# Fitting a helical minibinder to a glyoxalase-like domain

The chemical problem at this site is to cover a broad, oily surface while also satisfying the acidic side chains and exposed backbone around its rim. The target is a glyoxalase-like domain-containing protein from Actinomycetes, and the binder is a 70-residue miniprotein that meets it with two helices.

Target sequence: MSGDATAGLADLFERVTVMHATDRWADLAEDLIATLGTPKFSDDNAWAAWETLSLSDETDGPTWSLLARTSDLDAVATRAETLGWTVGEQEDGGHETRLPLRGPSGLAVIAYARRS

Starting binder: SSSSSSSSAQMKKFLKIMVLIFLLERRRRRAAGGDDEADARPGKRFLRAIQRMLRQMSELFGADDARFDQ

All structures and binding changes here come from computation, and no measurement confirms them.

## Step 1: Gly34→Val and Gln56→Leu

With Gly34→Val and Gln56→Leu, predicted binding is higher than for the starting design. Loop position 34 makes no steady target contact either way. On helix 2, Leu56 gives up glutamine's hydrogen bond to the backbone of target Ser105 but still lies against Ser105 and Leu107, plausibly a better nonpolar match. Binder Leu60 also reaches target Trp85, while binder Ala63 loses a backbone hydrogen bond. Both swaps carry forward.

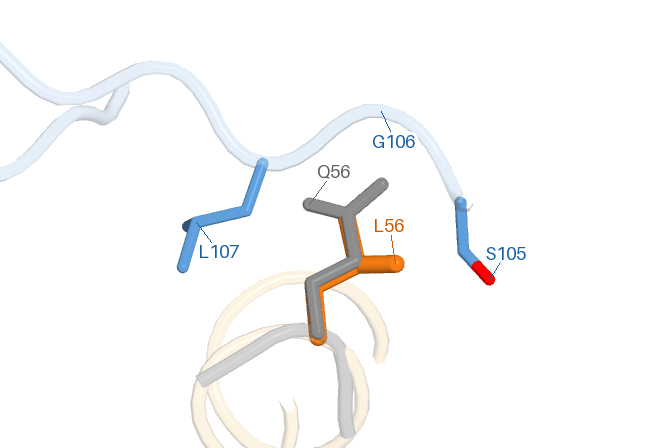
Gln56→Leu beside target Ser105, Gly106 and Leu107, with the old side chain gray, the new one orange and the target blue. Dashes in these pictures mark polar contacts in a single prediction; a bond that most other predictions lack is treated as absent in the text.

## Step 2: Met53→Leu and Glu59→Leu

Swapping in Met53→Leu and Glu59→Leu is expected to leave a far weaker binder than the best design so far, with no reliable bound structure. Flexible Met53 lies across target Trp64, Ser65, Leu66 and Leu107, where branched leucine may fit poorly. Leucine also cannot replace Glu59's hydrogen bond to target Ser105. Both swaps are dropped.

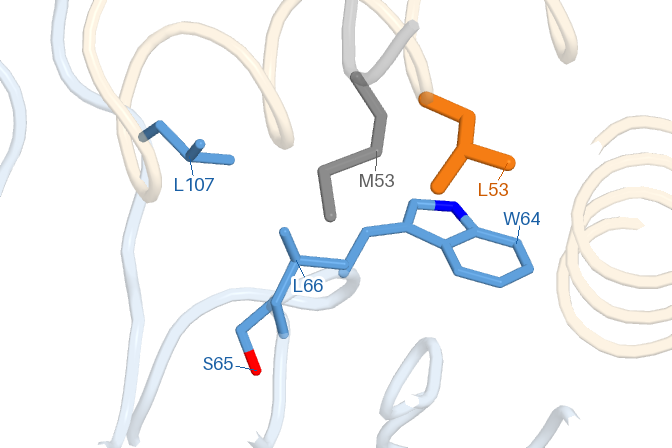
Met53→Leu near target Trp64, Ser65, Leu66 and Leu107.

## Step 3: Leu20→Gln and Glu25→Asp

For Leu20→Gln with Glu25→Asp, modelled binding deteriorates sharply, and the binder's placement becomes uncertain. On helix 1, glutamine puts a polar amide where Leu20 meets target Thr35 and Leu36. Aspartate keeps Glu25's charge but may be too short to reach target Leu28. Neither stays.

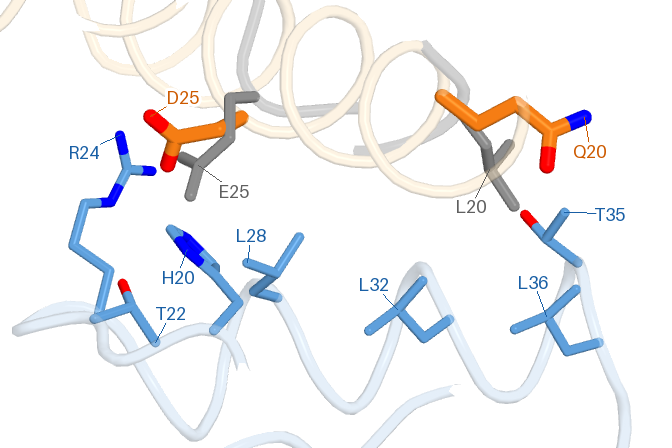
Glu25→Asp and Leu20→Gln near target His20, Leu28, Thr35 and Leu36.

## Step 4: Glu25→Pro and Leu56→Gln

Predicted binding with Glu25→Pro and Leu56→Gln worsens greatly, leaving no convincing complex. Glu25 rests on target Leu28, and Leu56 on Ser105 and Leu107. The starting design docks with Gln56, so the likelier culprit is proline, which breaks a helix's backbone hydrogen bonding. The pair is discarded.

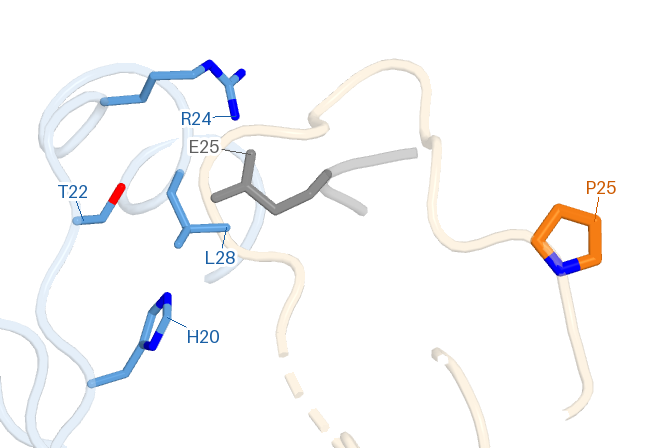
Glu25→Pro near target His20, Thr22, Arg24 and Leu28.

## Step 5: Glu25→Gln and Arg28→Glu

Let's talk about Glu25→Gln and Arg28→Glu. They hurt predicted binding badly, and no binding mode is dependable. Arg28, on helix 1, forms salt bridges with target Asp27, Glu30 and Asp31, so reversing its charge probably turns attraction into repulsion. That obscures any effect of neutralizing Glu25 beside target Leu28. Neither is kept.

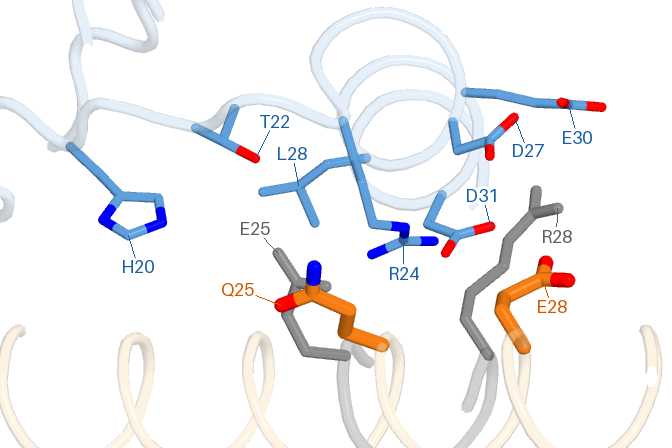
Arg28→Glu and Glu25→Gln near target Asp27, Leu28, Glu30 and Asp31.

## Step 6: Met18→Gln and Leu56→Ala

Applied to the best design so far, Met18→Gln and Leu56→Ala strongly disfavor modelled binding, and the docking is unresolved. Met18 covers target Val18 and Trp64 from helix 1, while Leu56 covers Ser105 and Leu107. A polar amide and a lone methyl probably strip hydrophobic contact from both helices. Both are dropped.

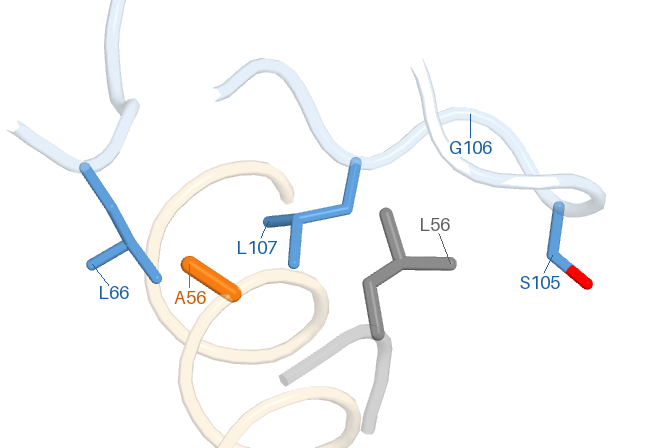
Leu56→Ala near target Leu66, Ser105, Gly106 and Leu107.

## Step 7: Leu20→Ile and Ile21→Val

For Leu20→Ile and Ile21→Val, predicted binding is much higher. Ile20 only grazes target Thr35, whereas leucine lay against Thr35 and Leu36. The smaller Val21 retains isoleucine's contacts with target His20, Leu53 and Trp64.

Trimming this face may let helix 1 seat better, since binder Phe14 gains target Leu66 and binder Ile17 gains Val18. However, binder Leu24, Met53 and Leu56 lose contacts, and Glu25 approaches the like-charged target Asp23, so the contacts don't fully explain the gain. Both swaps carry forward.

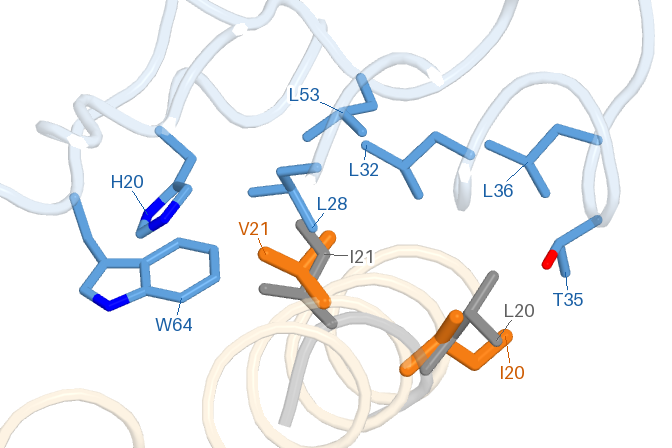
Ile21→Val and Leu20→Ile near target His20, Thr35, Leu36, Leu53 and Trp64.

## Step 8: Arg27→Gln and Arg52→Tyr

Swapping in Arg27→Gln and Arg52→Tyr should leave a much weaker binder, as the prediction finds no trustworthy fit. Arg27 on helix 1 only brushes target Asp31, and Arg52 on helix 2 rests on target Leu107. Losing positive charge near an acidic target could matter, but these modest contacts don't account for the drop. Neither stays.

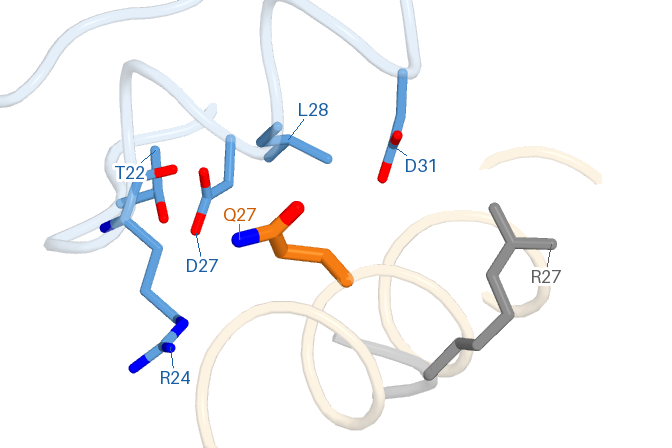
Arg27→Gln near target Arg24, Asp27, Leu28 and Asp31.

## Step 9: Val21→Phe, Arg55→Tyr and Leu60→Met

With Val21→Phe, Arg55→Tyr and Leu60→Met, computed binding deteriorates severely, and the complex is poorly defined. A ring at position 21 may crowd target His20, Leu53 and Trp64. On helix 2, Arg55 only skims target Ser105 and Leu107, while Leu60 sits against Leu9, Ala10 and Phe13. The effects can't be separated, and all three are discarded.

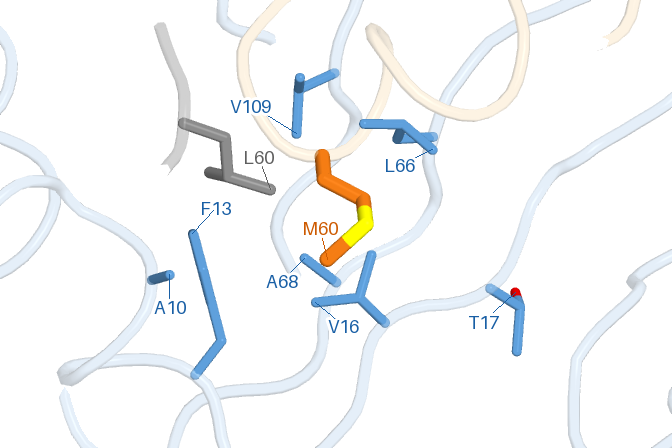
Leu60→Met near target Ala10, Phe13, Val16 and Leu66.

## Step 10: Phe14→Tyr and Glu59→Gly

Predicted binding with Phe14→Tyr and Glu59→Gly worsens, and the binder shifts on the target. On helix 1, Tyr14 keeps target Val18 and picks up Thr52 but loses phenylalanine's contacts with Val16, Thr17 and Leu66, perhaps because its hydroxyl resists burial. Gly59 makes no steady contact, forfeiting glutamate's hydrogen bonds to target Ser105 and its packing around Trp85. Both are dropped.

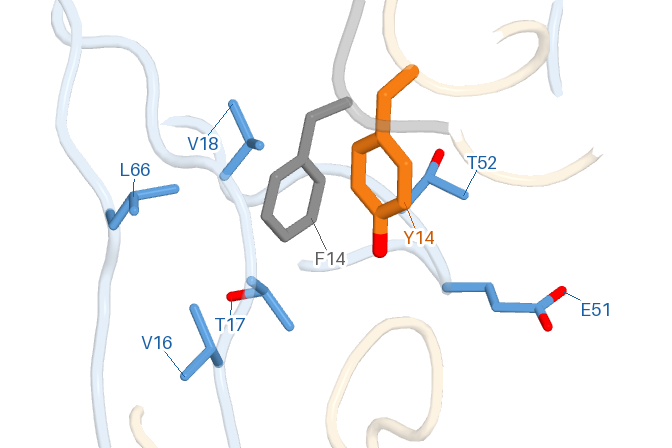
Phe14→Tyr near target Val16, Thr17, Val18, Thr52 and Leu66.

## Step 11: Phe14→Ile and Leu56→Lys

Consider Phe14→Ile and Leu56→Lys. They hurt predicted binding a great deal. Ile14 holds target Val18 and Leu66 but misses Val16 and Thr17, which the broader ring covers. Leu56 by now touches target Leu66, Trp85, Leu107 and Val109, whereas lysine meets only Ser105 and Leu107, probably keeping its charge out of that oily patch. Binder Glu25 also loses its hydrogen bond to target Thr22. Neither swap is kept.

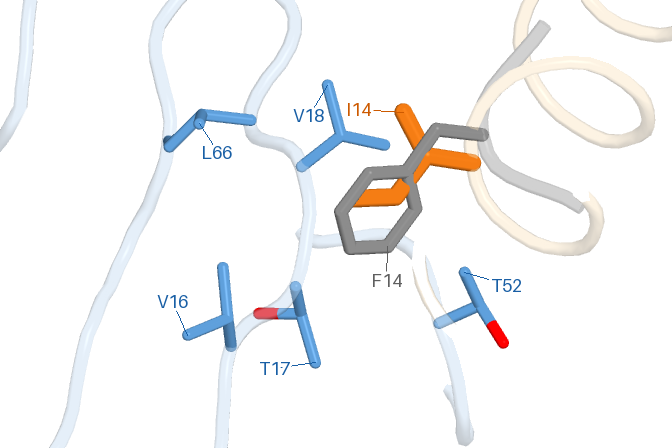
Phe14→Ile near target Val16, Thr17, Val18 and Leu66.

## Step 12: Arg27→Ala and Phe61→Leu

Applied to the best design so far, Arg27→Ala and Phe61→Leu heavily disfavor computed binding, with no settled placement. Arg27 has only a glancing contact with target Asp31, and Phe61 on helix 2 rests on target Ala10. Such light contacts don't explain so large a loss. The pair is discarded.

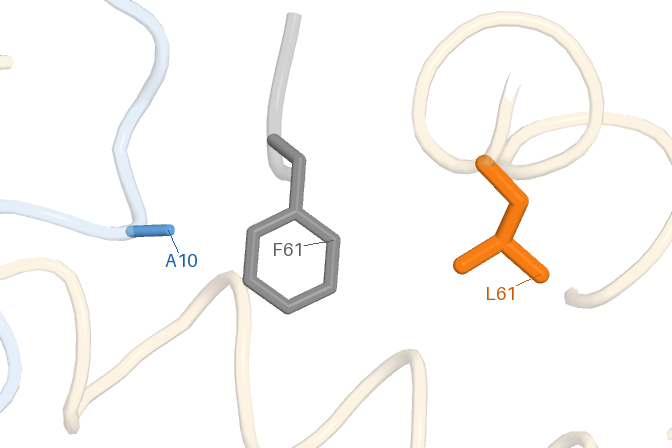
Phe61→Leu beside target Ala10.

## Step 13: Glu25→Leu, Leu56→Met and Glu59→Ala

For Glu25→Leu, Leu56→Met and Glu59→Ala, predicted binding is far lower, and no credible complex emerges. Leu25 removes a charge near target Asp23, but also glutamate's hydrogen bonds to His20 and Thr22. Ala59 likewise cannot bond to target Ser105. These polar losses seem likelier causes than the conservative change at Leu56, beside target Leu107. None stays.

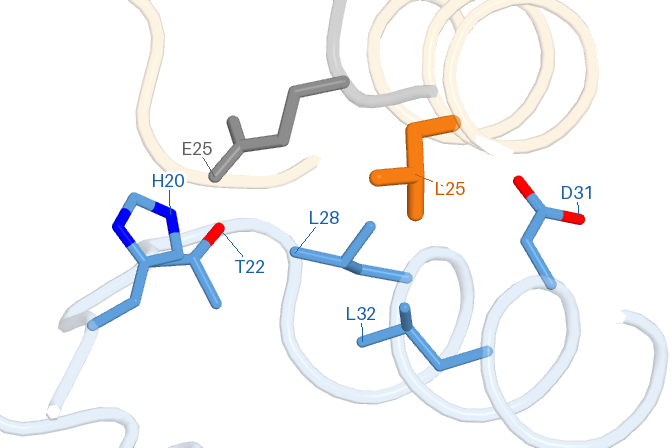
Glu25→Leu near target His20, Thr22 and Leu28.

## Step 14: Ser7→Lys, Pro42→Ile and Leu60→Phe

Swapping in Ser7→Lys, Pro42→Ile and Leu60→Phe is predicted to leave a stronger binder. Phe60 keeps leucine's backbone hydrogen bonds to target Leu9 and Ala10 and its packing there and on Phe13. The ring also reaches target Val16, Leu66, Trp85 and Val109, suggesting that it fills spare hydrophobic space. Elsewhere, binder Arg28 regains its salt bridge to target Asp27, while binder Phe14 loses Leu66.

Positions 7 and 42 make no steady target contact before or after, but could affect their helices, so Phe60 can't take sole credit. All three carry forward.

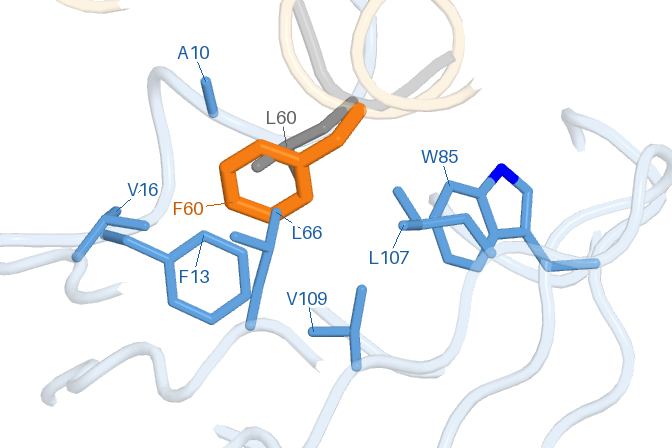
Leu60→Phe among target Ala10, Phe13, Val16, Leu66, Trp85 and Val109.

## Step 15: Val21→Gln and Glu59→Leu

With Val21→Gln and Glu59→Leu, modelled binding falls far below the best design so far, and the docking becomes unreliable. Glutamine puts a polar group where valine meets target Trp64. Leucine cannot reproduce Glu59's hydrogen bonds to target Ser105 and the Leu107 backbone, so each swap looks chemically mismatched. Both are dropped.

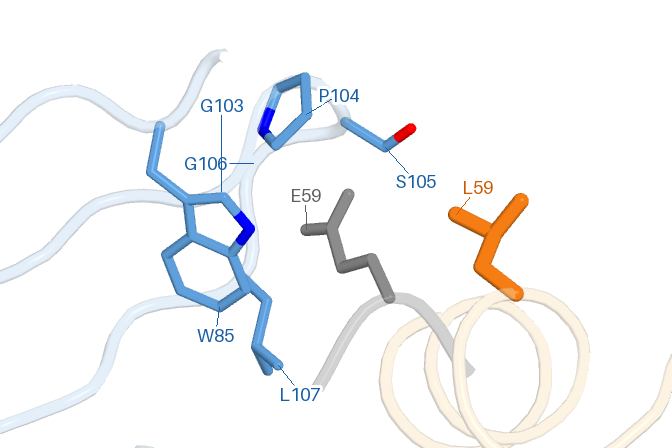
Glu59→Leu near target Trp85, Gly103, Ser105 and Leu107.

## Step 16: Glu25→Lys, Arg52→Lys and Leu56→Gln

Predicted binding with Glu25→Lys, Arg52→Lys and Leu56→Gln worsens drastically, with no clear bound arrangement. Lysine is probably a poor substitute in Glu25's hydrogen bond to target His20, and Gln56 is more polar against target Leu107. The swap at Arg52, which only skims target Ser105 and Gly106, looks milder. None is kept.

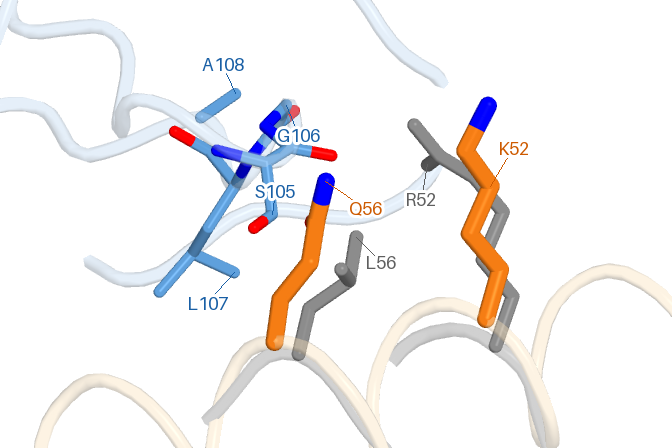
Leu56→Gln and Arg52→Lys near target Ser105, Gly106 and Leu107.

## Step 17: Ile17→Thr and Glu25→Lys

Take Ile17→Thr and Glu25→Lys. They hurt predicted binding severely, leaving the binder's position in doubt. On helix 1, threonine offers target Leu36 and Leu53 less nonpolar surface than isoleucine does, and Lys25 again replaces the partner of target His20. Both are discarded.

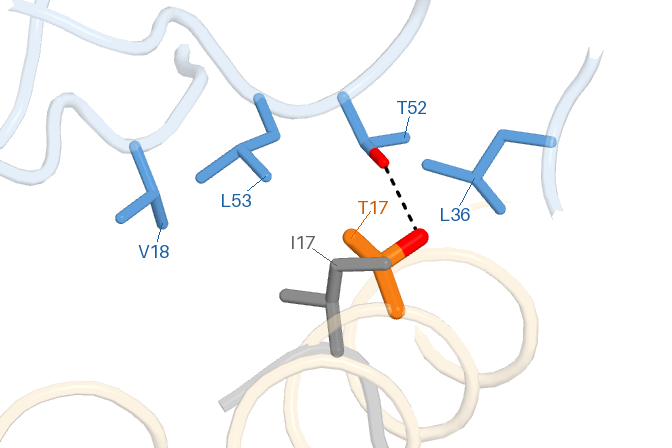
Ile17→Thr near target Val18, Leu36, Thr52 and Leu53.

## What this target wants

The best design overall comes from step 14 and is predicted to bind far better than the start, with a confidently modelled interface. It carries Ser7→Lys, Leu20→Ile, Ile21→Val, Gly34→Val, Pro42→Ile, Gln56→Leu and Leu60→Phe.

Final binder: SSSSSSKSAQMKKFLKIMVIVFLLERRRRRAAGVDDEADARIGKRFLRAIQRMLRLMSEFFGADDARFDQ

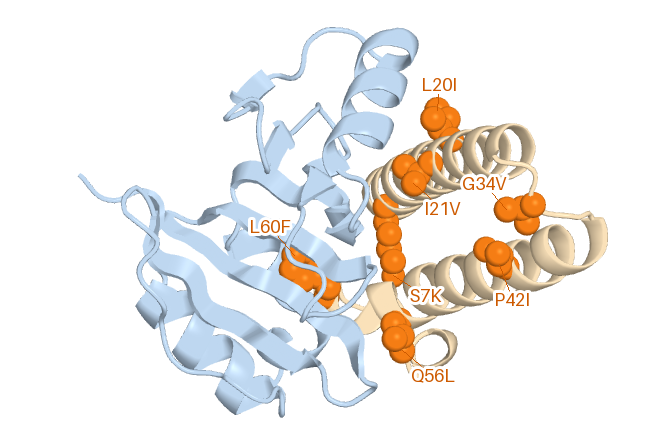
The final complex, with the target pale blue, the binder pale orange and the side chains that differ from the start as orange spheres.

The predictions favor a hydrophobic face sized to the site, though every step combines swaps, so individual preferences are inferences. Helix 1 supplies aromatic Phe14 over target Val16 to Val18, Ile17 against target Leu36 and Leu53, Met18 and compact Val21 against target Trp64, and Leu24 against target Leu28 and Leu32. Helix 2 adds Phe46 and Met53 on target Trp64, Leu56 on target Leu107, and a large ring at position 60 among target Phe13, Leu66 and Trp85.

At the rim, the predictions favor polar anchors on the binder: Glu25 for target His20, Arg28 for the acidic Asp27, Glu30 and Asp31, and Glu59 for the Ser105 loop. They argue against replacing these anchors, making the hydrophobic face polar, putting bulk at position 21 or placing proline within helix 1. Even lightly engaged binder residues such as Arg27, Arg52 and Phe61 deserve caution, since every variant that alters them is predicted to bind far worse.